Client: A phenylalanine on a helix stands out at this site on small ribosomal subunit protein uS8c from Karenia. The target sequence is: MMVSDPVSDLFTRIRNAAMRKNKILTVPSTPISRGVAQILFDYNVLDDLQESIELALQKNSPNTLYLSLAYGGGRARTPKLKNIQRLSRPGARKYCKSKRIPRATKGPSILILSTSSGIMTGLQAQKQNLGGEALGYFTC

My starting nanobody is: QVQLQESGGGLVQPGGSLRLSCAASGDRFVLSESGWYRQSPGKQRELVATITGFGTAEHVYSVKGRFTISRENAKNAWYLQMNSLKPEDTGVYYCHARPLVGPDSWGQGTQVTVSS

Computed backbone of the complex, before any changes:
């Protein structure tokens, strides 16, 4: 099955895994999924993050990411991830210039951007004076 | 930026053992692959062993059965246990890390000398 918006699919899978309180979610390893997963790990939404190497030394083999979702320690075991949402859509891309990033991230939301230097948060992009495509945001 | 520090090299007799250690430090990071390479004078740097975060290890044929790579994820450290050392194992050993995001990192190297 061809996925028309792989970023939206990724966000939906992460959101659903958190709602179900799954321990581990697996996704294909791509530059976007690696970047998003790294950000979620940096913000303690994930308590572990690993990448499998599928075959011996063949670099063309597909790899898989293993995202270990973090939950609160109480009896409720509430997900650390409160929400994750897609902003940009195919055919209607949303771009943020570096000076406008603070307004796109006001409140508790953490903006995820795709920039010329890779996938990063709005704060990271602001510090580097980079703009980029707003992929989505999350709260934790 | 992941920084790597090797330790454990030295001079040892043939048949002896050494344990190399590599510690990774820096901002919060995930390593997709960790490893050890070595370089003898006049030769190219060659792979010795690699290990993933799941503990899946691969060793080159010339060291299989004698060297064992292991990884301690909680410390972001990995080790190379070298047993039954031979003079041909002499060289500078470099730890290597491939992070999930960002460029590969290398240690500065530690000398291993096996001589009678």
């Amino acid at each position: 099955m061809m996925v028309s918006d792989p970023v939206s699919d990724l966000f939906t899978r992460i959101r659903n895994a958190a709602m179900r309180k799954n321990k581990i979610l697996t996704v294909p390893s791509t530059p976007i999924s690696r970047g998003v997963a790294q950000i979620l790990f940096d913000y303690n939404v994930l308590d572990d993050l690993q990448e499998s190497i599928e075959l011996a030394l063949q670099k063309n083999s597909p790899n898989t990411l293993y995202l270990s979702l973090a939950y609160g320690g109480g009896r409720a075991r509430t997900p650390k991830l409160k929400n994750i949402q897609r902003l940009s859509r195919p055919g209607a891309r949303k771009y943020c210039k570096s000076k406008r990033i603070p307004r796109a991230t006001k409140g508790p939301s953490i903006l995820i951007l795709s920039t010329s230097s890779g996938i990063m948060t709005g704060l990271q992009a602001q510090k580097q004076n980079l703009g980029g495509e707003a992929l989505g945001y999350f709260t934790c | 930026q992941v920084q790597l520090q090797e330790s454990g090299g030295g001079l040892v007799q043939p048949g002896g053992s050494l344990r190399l250690s590599c510690a990774a430090s820096g901002d919060r990071f995930v390593l997709s692959e960790s490893g050890w390479y070595r370089q003898s004078p006049g030769k190219q740097r060659e792979l010795v062993a690699t290990i993933t975060g799941f503990g899946t290890a691969e060793h080159v044929y010339s060291v299989k059965g004698r060297f064992t790579i292991s990884r301690e994820n909680a410390k972001n450290a990995w080790y190379l246990q070298m047993n039954s050392l031979k003079p041909e194992d002499t060289g500078v050993y470099y730890c290597h890390a491939r992070p999930l995001v960002g460029p590969d990192s290398w240690g500065q190297g530690t000398q291993v000398t096996v001589s009678s």

Numbering sequentially along each chain, not by an antibody scheme, how do they meet?

Consultant: Every structure and binding outcome here is a computer prediction, not a measurement. That phenylalanine, target F41, lies against R28 and V30 of the binder's first recognition loop, CDR1, whose S32 hydrogen-bonds to target E51. CDR2 contributes F54 and E58, while L100 and V101 of CDR3 meet target R34.

Client: Is S32H a predicted gain, a loss, or neutral for binding?

Consultant: A large loss. Binder S32 sits against target E51 and hydrogen-bonds to it; with histidine, no reliable bound arrangement emerges. The ring may be unable to reproduce the small hydroxyl's bond.

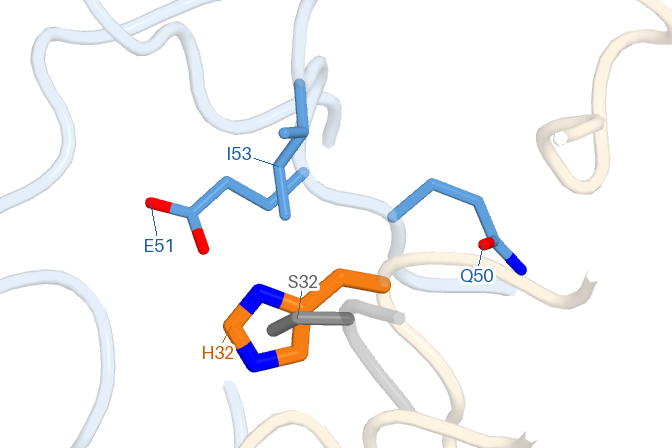
S32H beside target Q50, E51 and I53, with the old side chain gray, the new one orange and target residues blue. The close-ups each come from a single predicted structure, whose polar contacts are dashed; the text counts only contacts that most of the models share.

Client: Is the computed effect of R28Q with R98D on affinity positive, negative, or null?

Consultant: Strongly negative. Binder R28 touches target F41 and D42 and hydrogen-bonds to N44 and the F41 backbone, whereas R98 in CDR3 has no lasting contact. The variant cannot be placed confidently. Losing R28's bonds is a plausible cause, but this round cannot separate the edits.

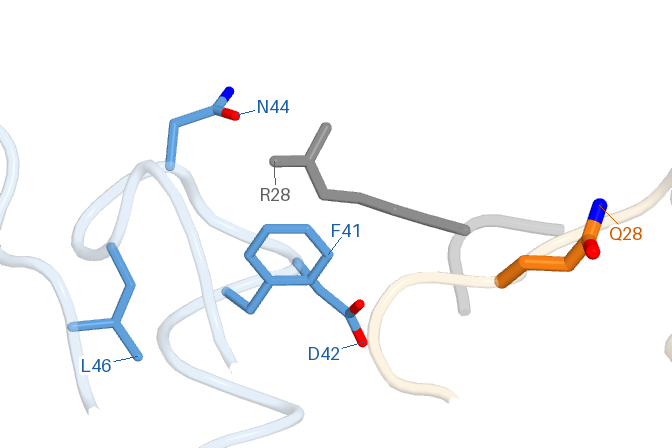
R28Q, overlaid on the earlier pose, near target F41, D42, N44 and L46.

Client: If we make V30M, do we expect to lose affinity?

Consultant: Yes, predicted affinity falls sharply. Binder V30 rests on the hydrophobic pair of target F41 and L49, and methionine leaves the complex uncertain. Both side chains are nonpolar, so valine's compact shape probably matters.

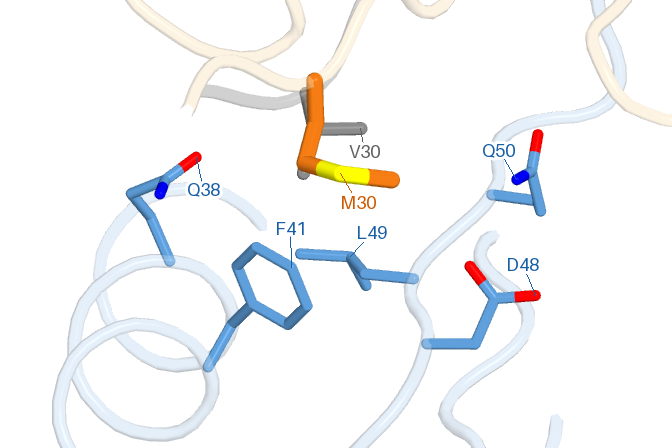
V30M among target Q38, F41, D48, L49 and Q50.

Client: Is G53E with R98K predicted to bind less well than the baseline?

Consultant: Yes, far less well. Binder G53 in CDR2 only grazes target Q50, R98 holds no contact, and the variant finds no convincing fit. Glutamate might crowd the site or restrict a backbone that needs glycine, though R98K could contribute.

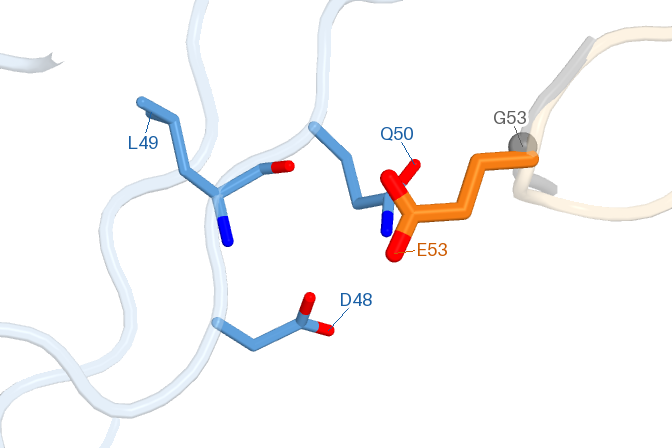
G53E, overlaid on the earlier pose, near target D48, L49 and Q50.

Client: How would you label R28S alone: gain, loss, or neutral?

Consultant: A large predicted loss. Arginine's contacts with target F41, D42 and N44 give way to an unresolved complex. This round isolates binder position 28, where serine presumably lacks both the reach and the multiple hydrogen-bond donors.

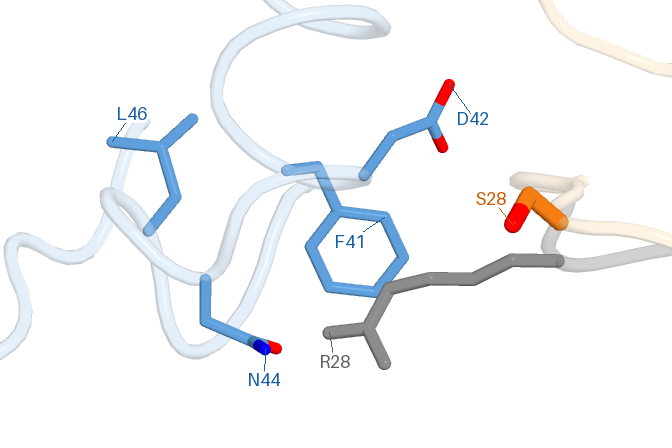
R28S, overlaid on the earlier pose, near target F41, D42, N44 and L46.

Client: Do G53S and L100W together have a positive, negative, or null effect?

Consultant: A strongly negative one on modelled affinity. Binder L100 nestles among target R34, L49, E51 and L65, while G53 skims target Q50. The variant has no dependable placement. Both edits add bulk, so either might cause crowding.

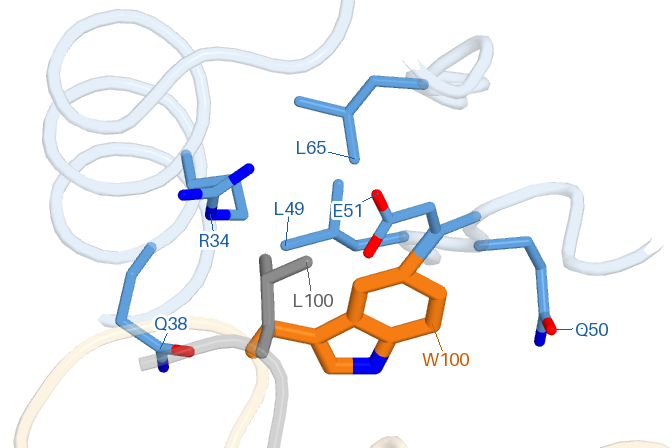
L100W among target R34, Q38, L49, E51 and L65.

Client: Does E58Q cost us affinity?

Consultant: No, predicted affinity is about the same. Binder E58 in CDR2 lies against target A56, and glutamine meets neighboring L57 instead. The negative charge seems dispensable beside this target loop. The starting design remains the baseline.

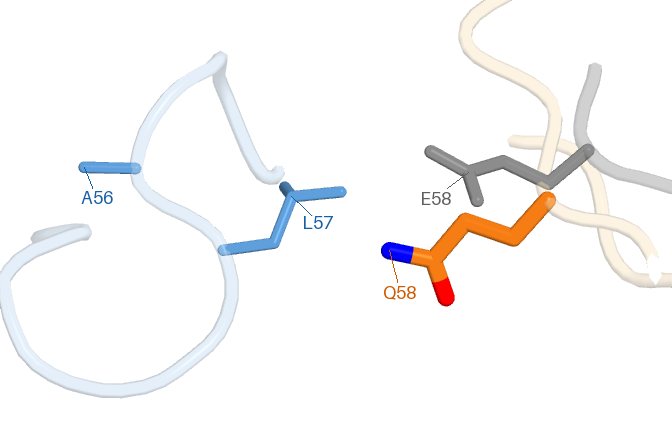
E58Q beside target A56 and L57.

Client: Does F29Y with E33L bind less well than the baseline?

Consultant: No, it is predicted to bind better, and both CDR1 edits carry forward. Binder F29 brushes target Q38 and F41, while tyrosine keeps no regular contact. Binder E33 has none either, but leucine just reaches target I53 and L55. A nonpolar side chain may suit those hydrophobic neighbors better than a charge, although neither edit can take sole credit.

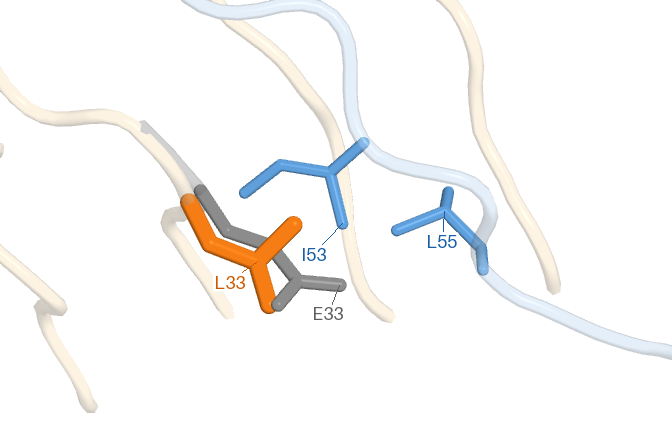
E33L beside target I53 and L55.

Client: Is F54V a gain, a loss, or neutral?

Consultant: A predicted gain, and it joins the baseline. Binder F54 contacts target Q50, S52 and Y66. Valine keeps S52 and Y66, and binder S32 now also meets target I53. The smaller side chain may let the loops settle more snugly against the target's strands.

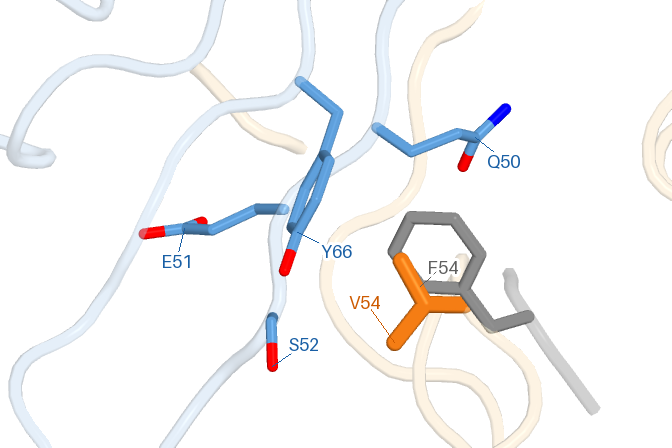
F54V near target Q50, E51, S52 and Y66.

Client: Is the effect of S32T positive, negative, or null?

Consultant: Strongly negative for computed affinity. Threonine still touches target E51 and I53, but serine's hydrogen bond to E51 disappears, and binder E58 loses its packing and backbone bond with target A56. The added methyl may turn the hydroxyl out of position, a reminder that similar residues are not always interchangeable.

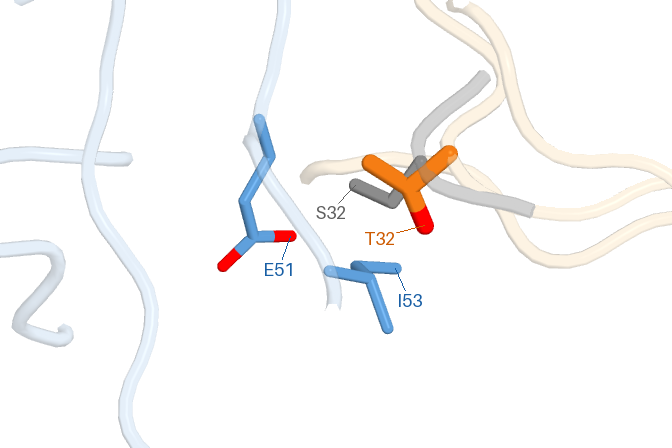
S32T beside target E51 and I53.

Client: If we make R28P, do we lose affinity?

Consultant: Yes, expected affinity drops steeply. Binder R28 bonds to target N44 and the F41 backbone, and with proline no trustworthy complex appears. Proline has no hydrogen-bond donor and may also distort CDR1.

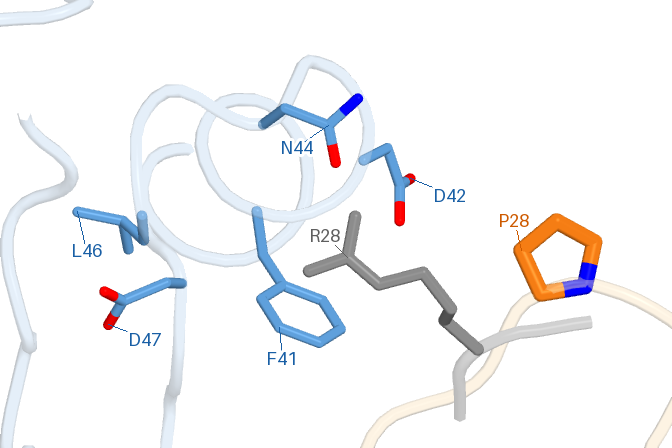
R28P, overlaid on the earlier pose, near target F41, D42, N44 and L46.

Client: Does R28G bind less well than the baseline?

Consultant: Yes, less well in the prediction. Arginine's contacts with target F41 and N44 vanish, as does binder E58's hold on target A56. Glycine does form a hydrogen bond from its backbone to target Q38, so its flexibility may allow partial compensation.

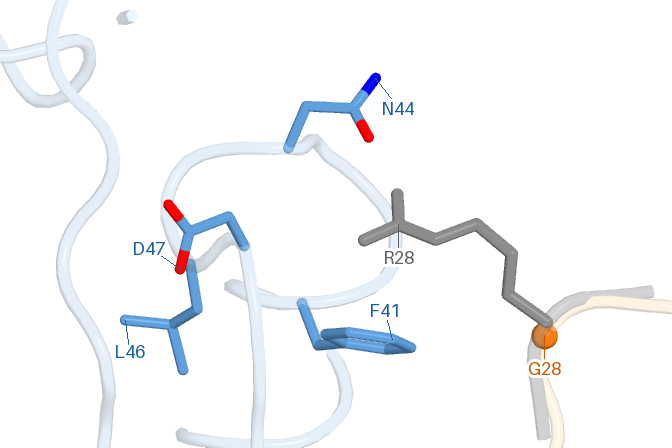
R28G near target F41, N44, L46 and D47.

Client: Would you call L31T a gain, a loss, or neutral?

Consultant: Neutral for predicted binding, so the baseline keeps L31. Either residue at this CDR1 position only grazes target Q50. The backbone of binder R28 gains a bond to target Q38, while binder L33 and E58 lose packing against target I53 and A56, respectively. Those shifts may roughly cancel.

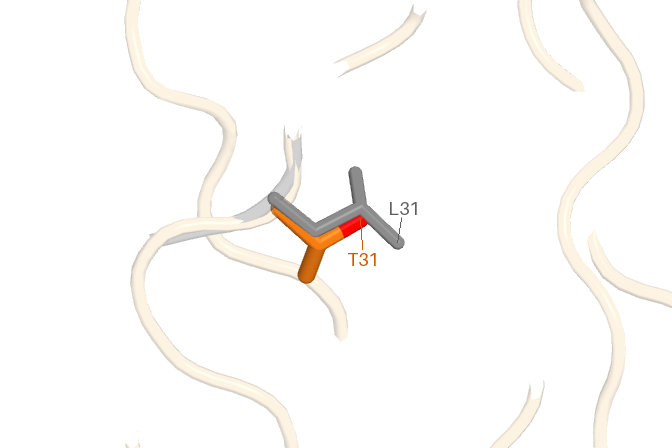
L31T on the binder, with no target residue near enough to draw.

Client: For R28L with S32Q, is the effect positive, negative, or null?

Consultant: Strongly negative for modelled binding. These edits replace the binder side chains that bond to target F41, N44 and E51, and the variant's position is uncertain. Leucine's side chain cannot hydrogen-bond and glutamine may be too long, but their shares of the loss are unknown.

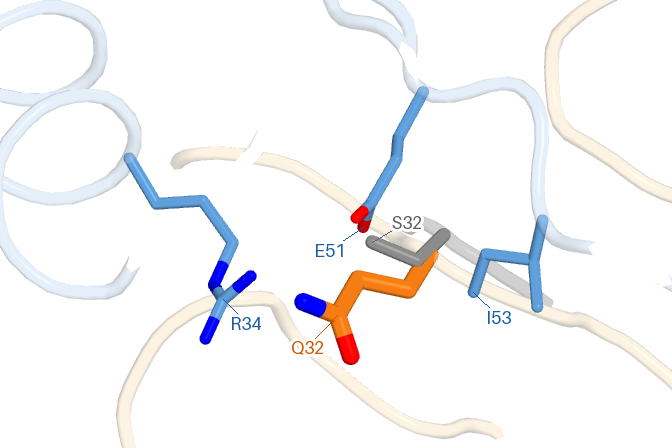
S32Q, overlaid on the earlier pose, near target R34, E51 and I53.

Client: Do we give up affinity with Y29I?

Consultant: No, we gain predicted affinity, and this becomes the baseline. Binder Y29 has no consistent contact, and isoleucine only brushes target F41. Next door, however, binder R28 adds hydrogen bonds from its backbone to target Q38 and to the backbone of target L46. The benefit may be indirect, through the shape of CDR1.

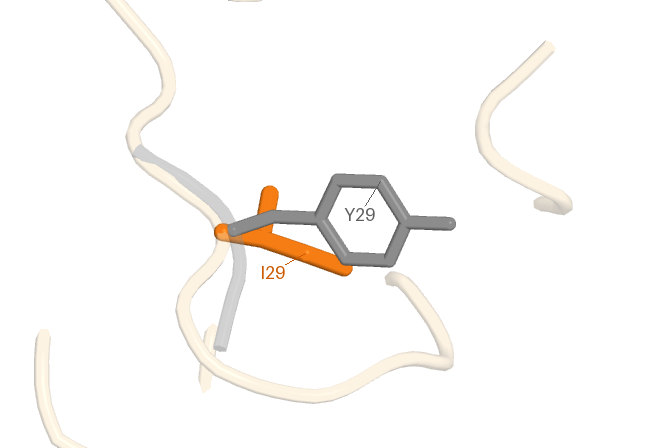
Y29I on the binder, with no target residue near enough to draw.

Client: Does R28H with L31H bind less well than that baseline?

Consultant: Yes, it is predicted to bind far less well. Binder R28 bonds to target Q38, F41, N44 and L46, while L31 hardly meets target Q50. The variant yields no clear docking arrangement. Histidine probably cannot span arginine's network, though L31H may also play a part.

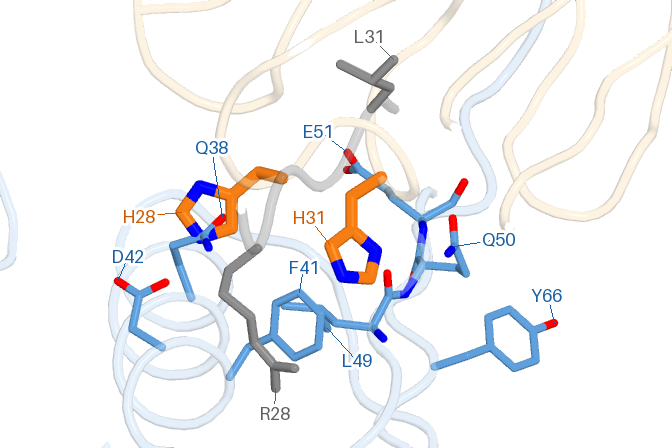
R28H and L31H, overlaid on the earlier pose, near target Q38, F41, D42, L49 and Q50.

Client: Is S32D a gain, a loss, or neutral?

Consultant: A predicted loss. Aspartate still lies against target E51 and I53, but it trades serine's hydrogen bond for a negative charge near E51, which likely repels it. Binder V54 also leaves target Y66, and binder E58 loses its bond to the target L57 backbone.

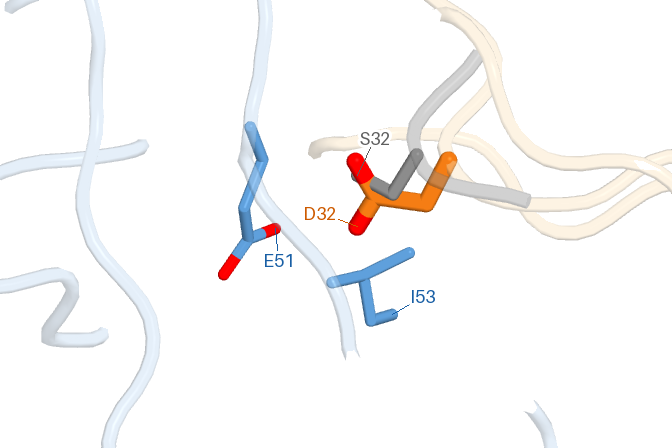
S32D beside target E51 and I53.

Client: Which design is best overall?

Consultant: The one carrying F29I, E33L and F54V relative to the start. It is predicted to bind far better than the starting nanobody, with a confidently modelled interface. Its sequence is: QVQLQESGGGLVQPGGSLRLSCAASGDRIVLSLSGWYRQSPGKQRELVATITGVGTAEHVYSVKGRFTISRENAKNAWYLQMNSLKPEDTGVYYCHARPLVGPDSWGQGTQVTVSS

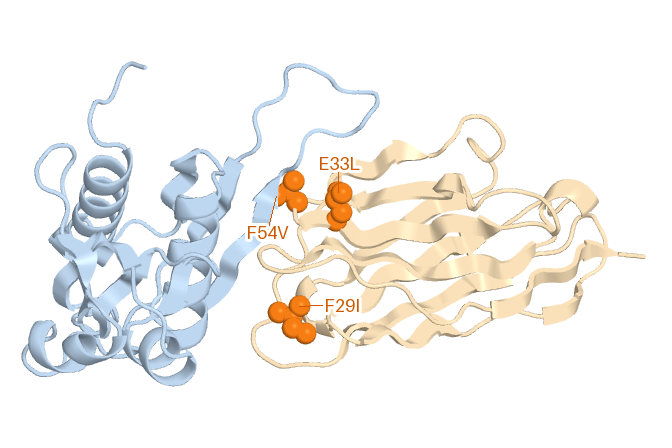
The final complex, with the target pale blue, the binder pale orange and the side chains changed by F29I, E33L and F54V as orange spheres.

Client: What does this target want from a binder?

Consultant: The predictions favor an interface anchored by CDR1: arginine at 28 to lie against target F41 and bond to the groups around it, compact valine at 30 on target F41 and L49, and serine at 32 to bond to target E51.

Around these, they favor aliphatic side chains: isoleucine at 29, valine at 54 against target S52 and Y66, and possibly leucine at 33 against target I53, though that edit comes only in a pair. Binder T52, T56 and E58 cover the target loop from L55 to L57, and glutamine at 58 is tolerated in the starting design. Binder L100 and V101 supply nonpolar packing around target R34.

The predictions argue against replacing R28, lengthening V30 to methionine, or exchanging S32, even for threonine. Added bulk at binder 53 or 100 also looks risky, although that evidence comes only from paired edits.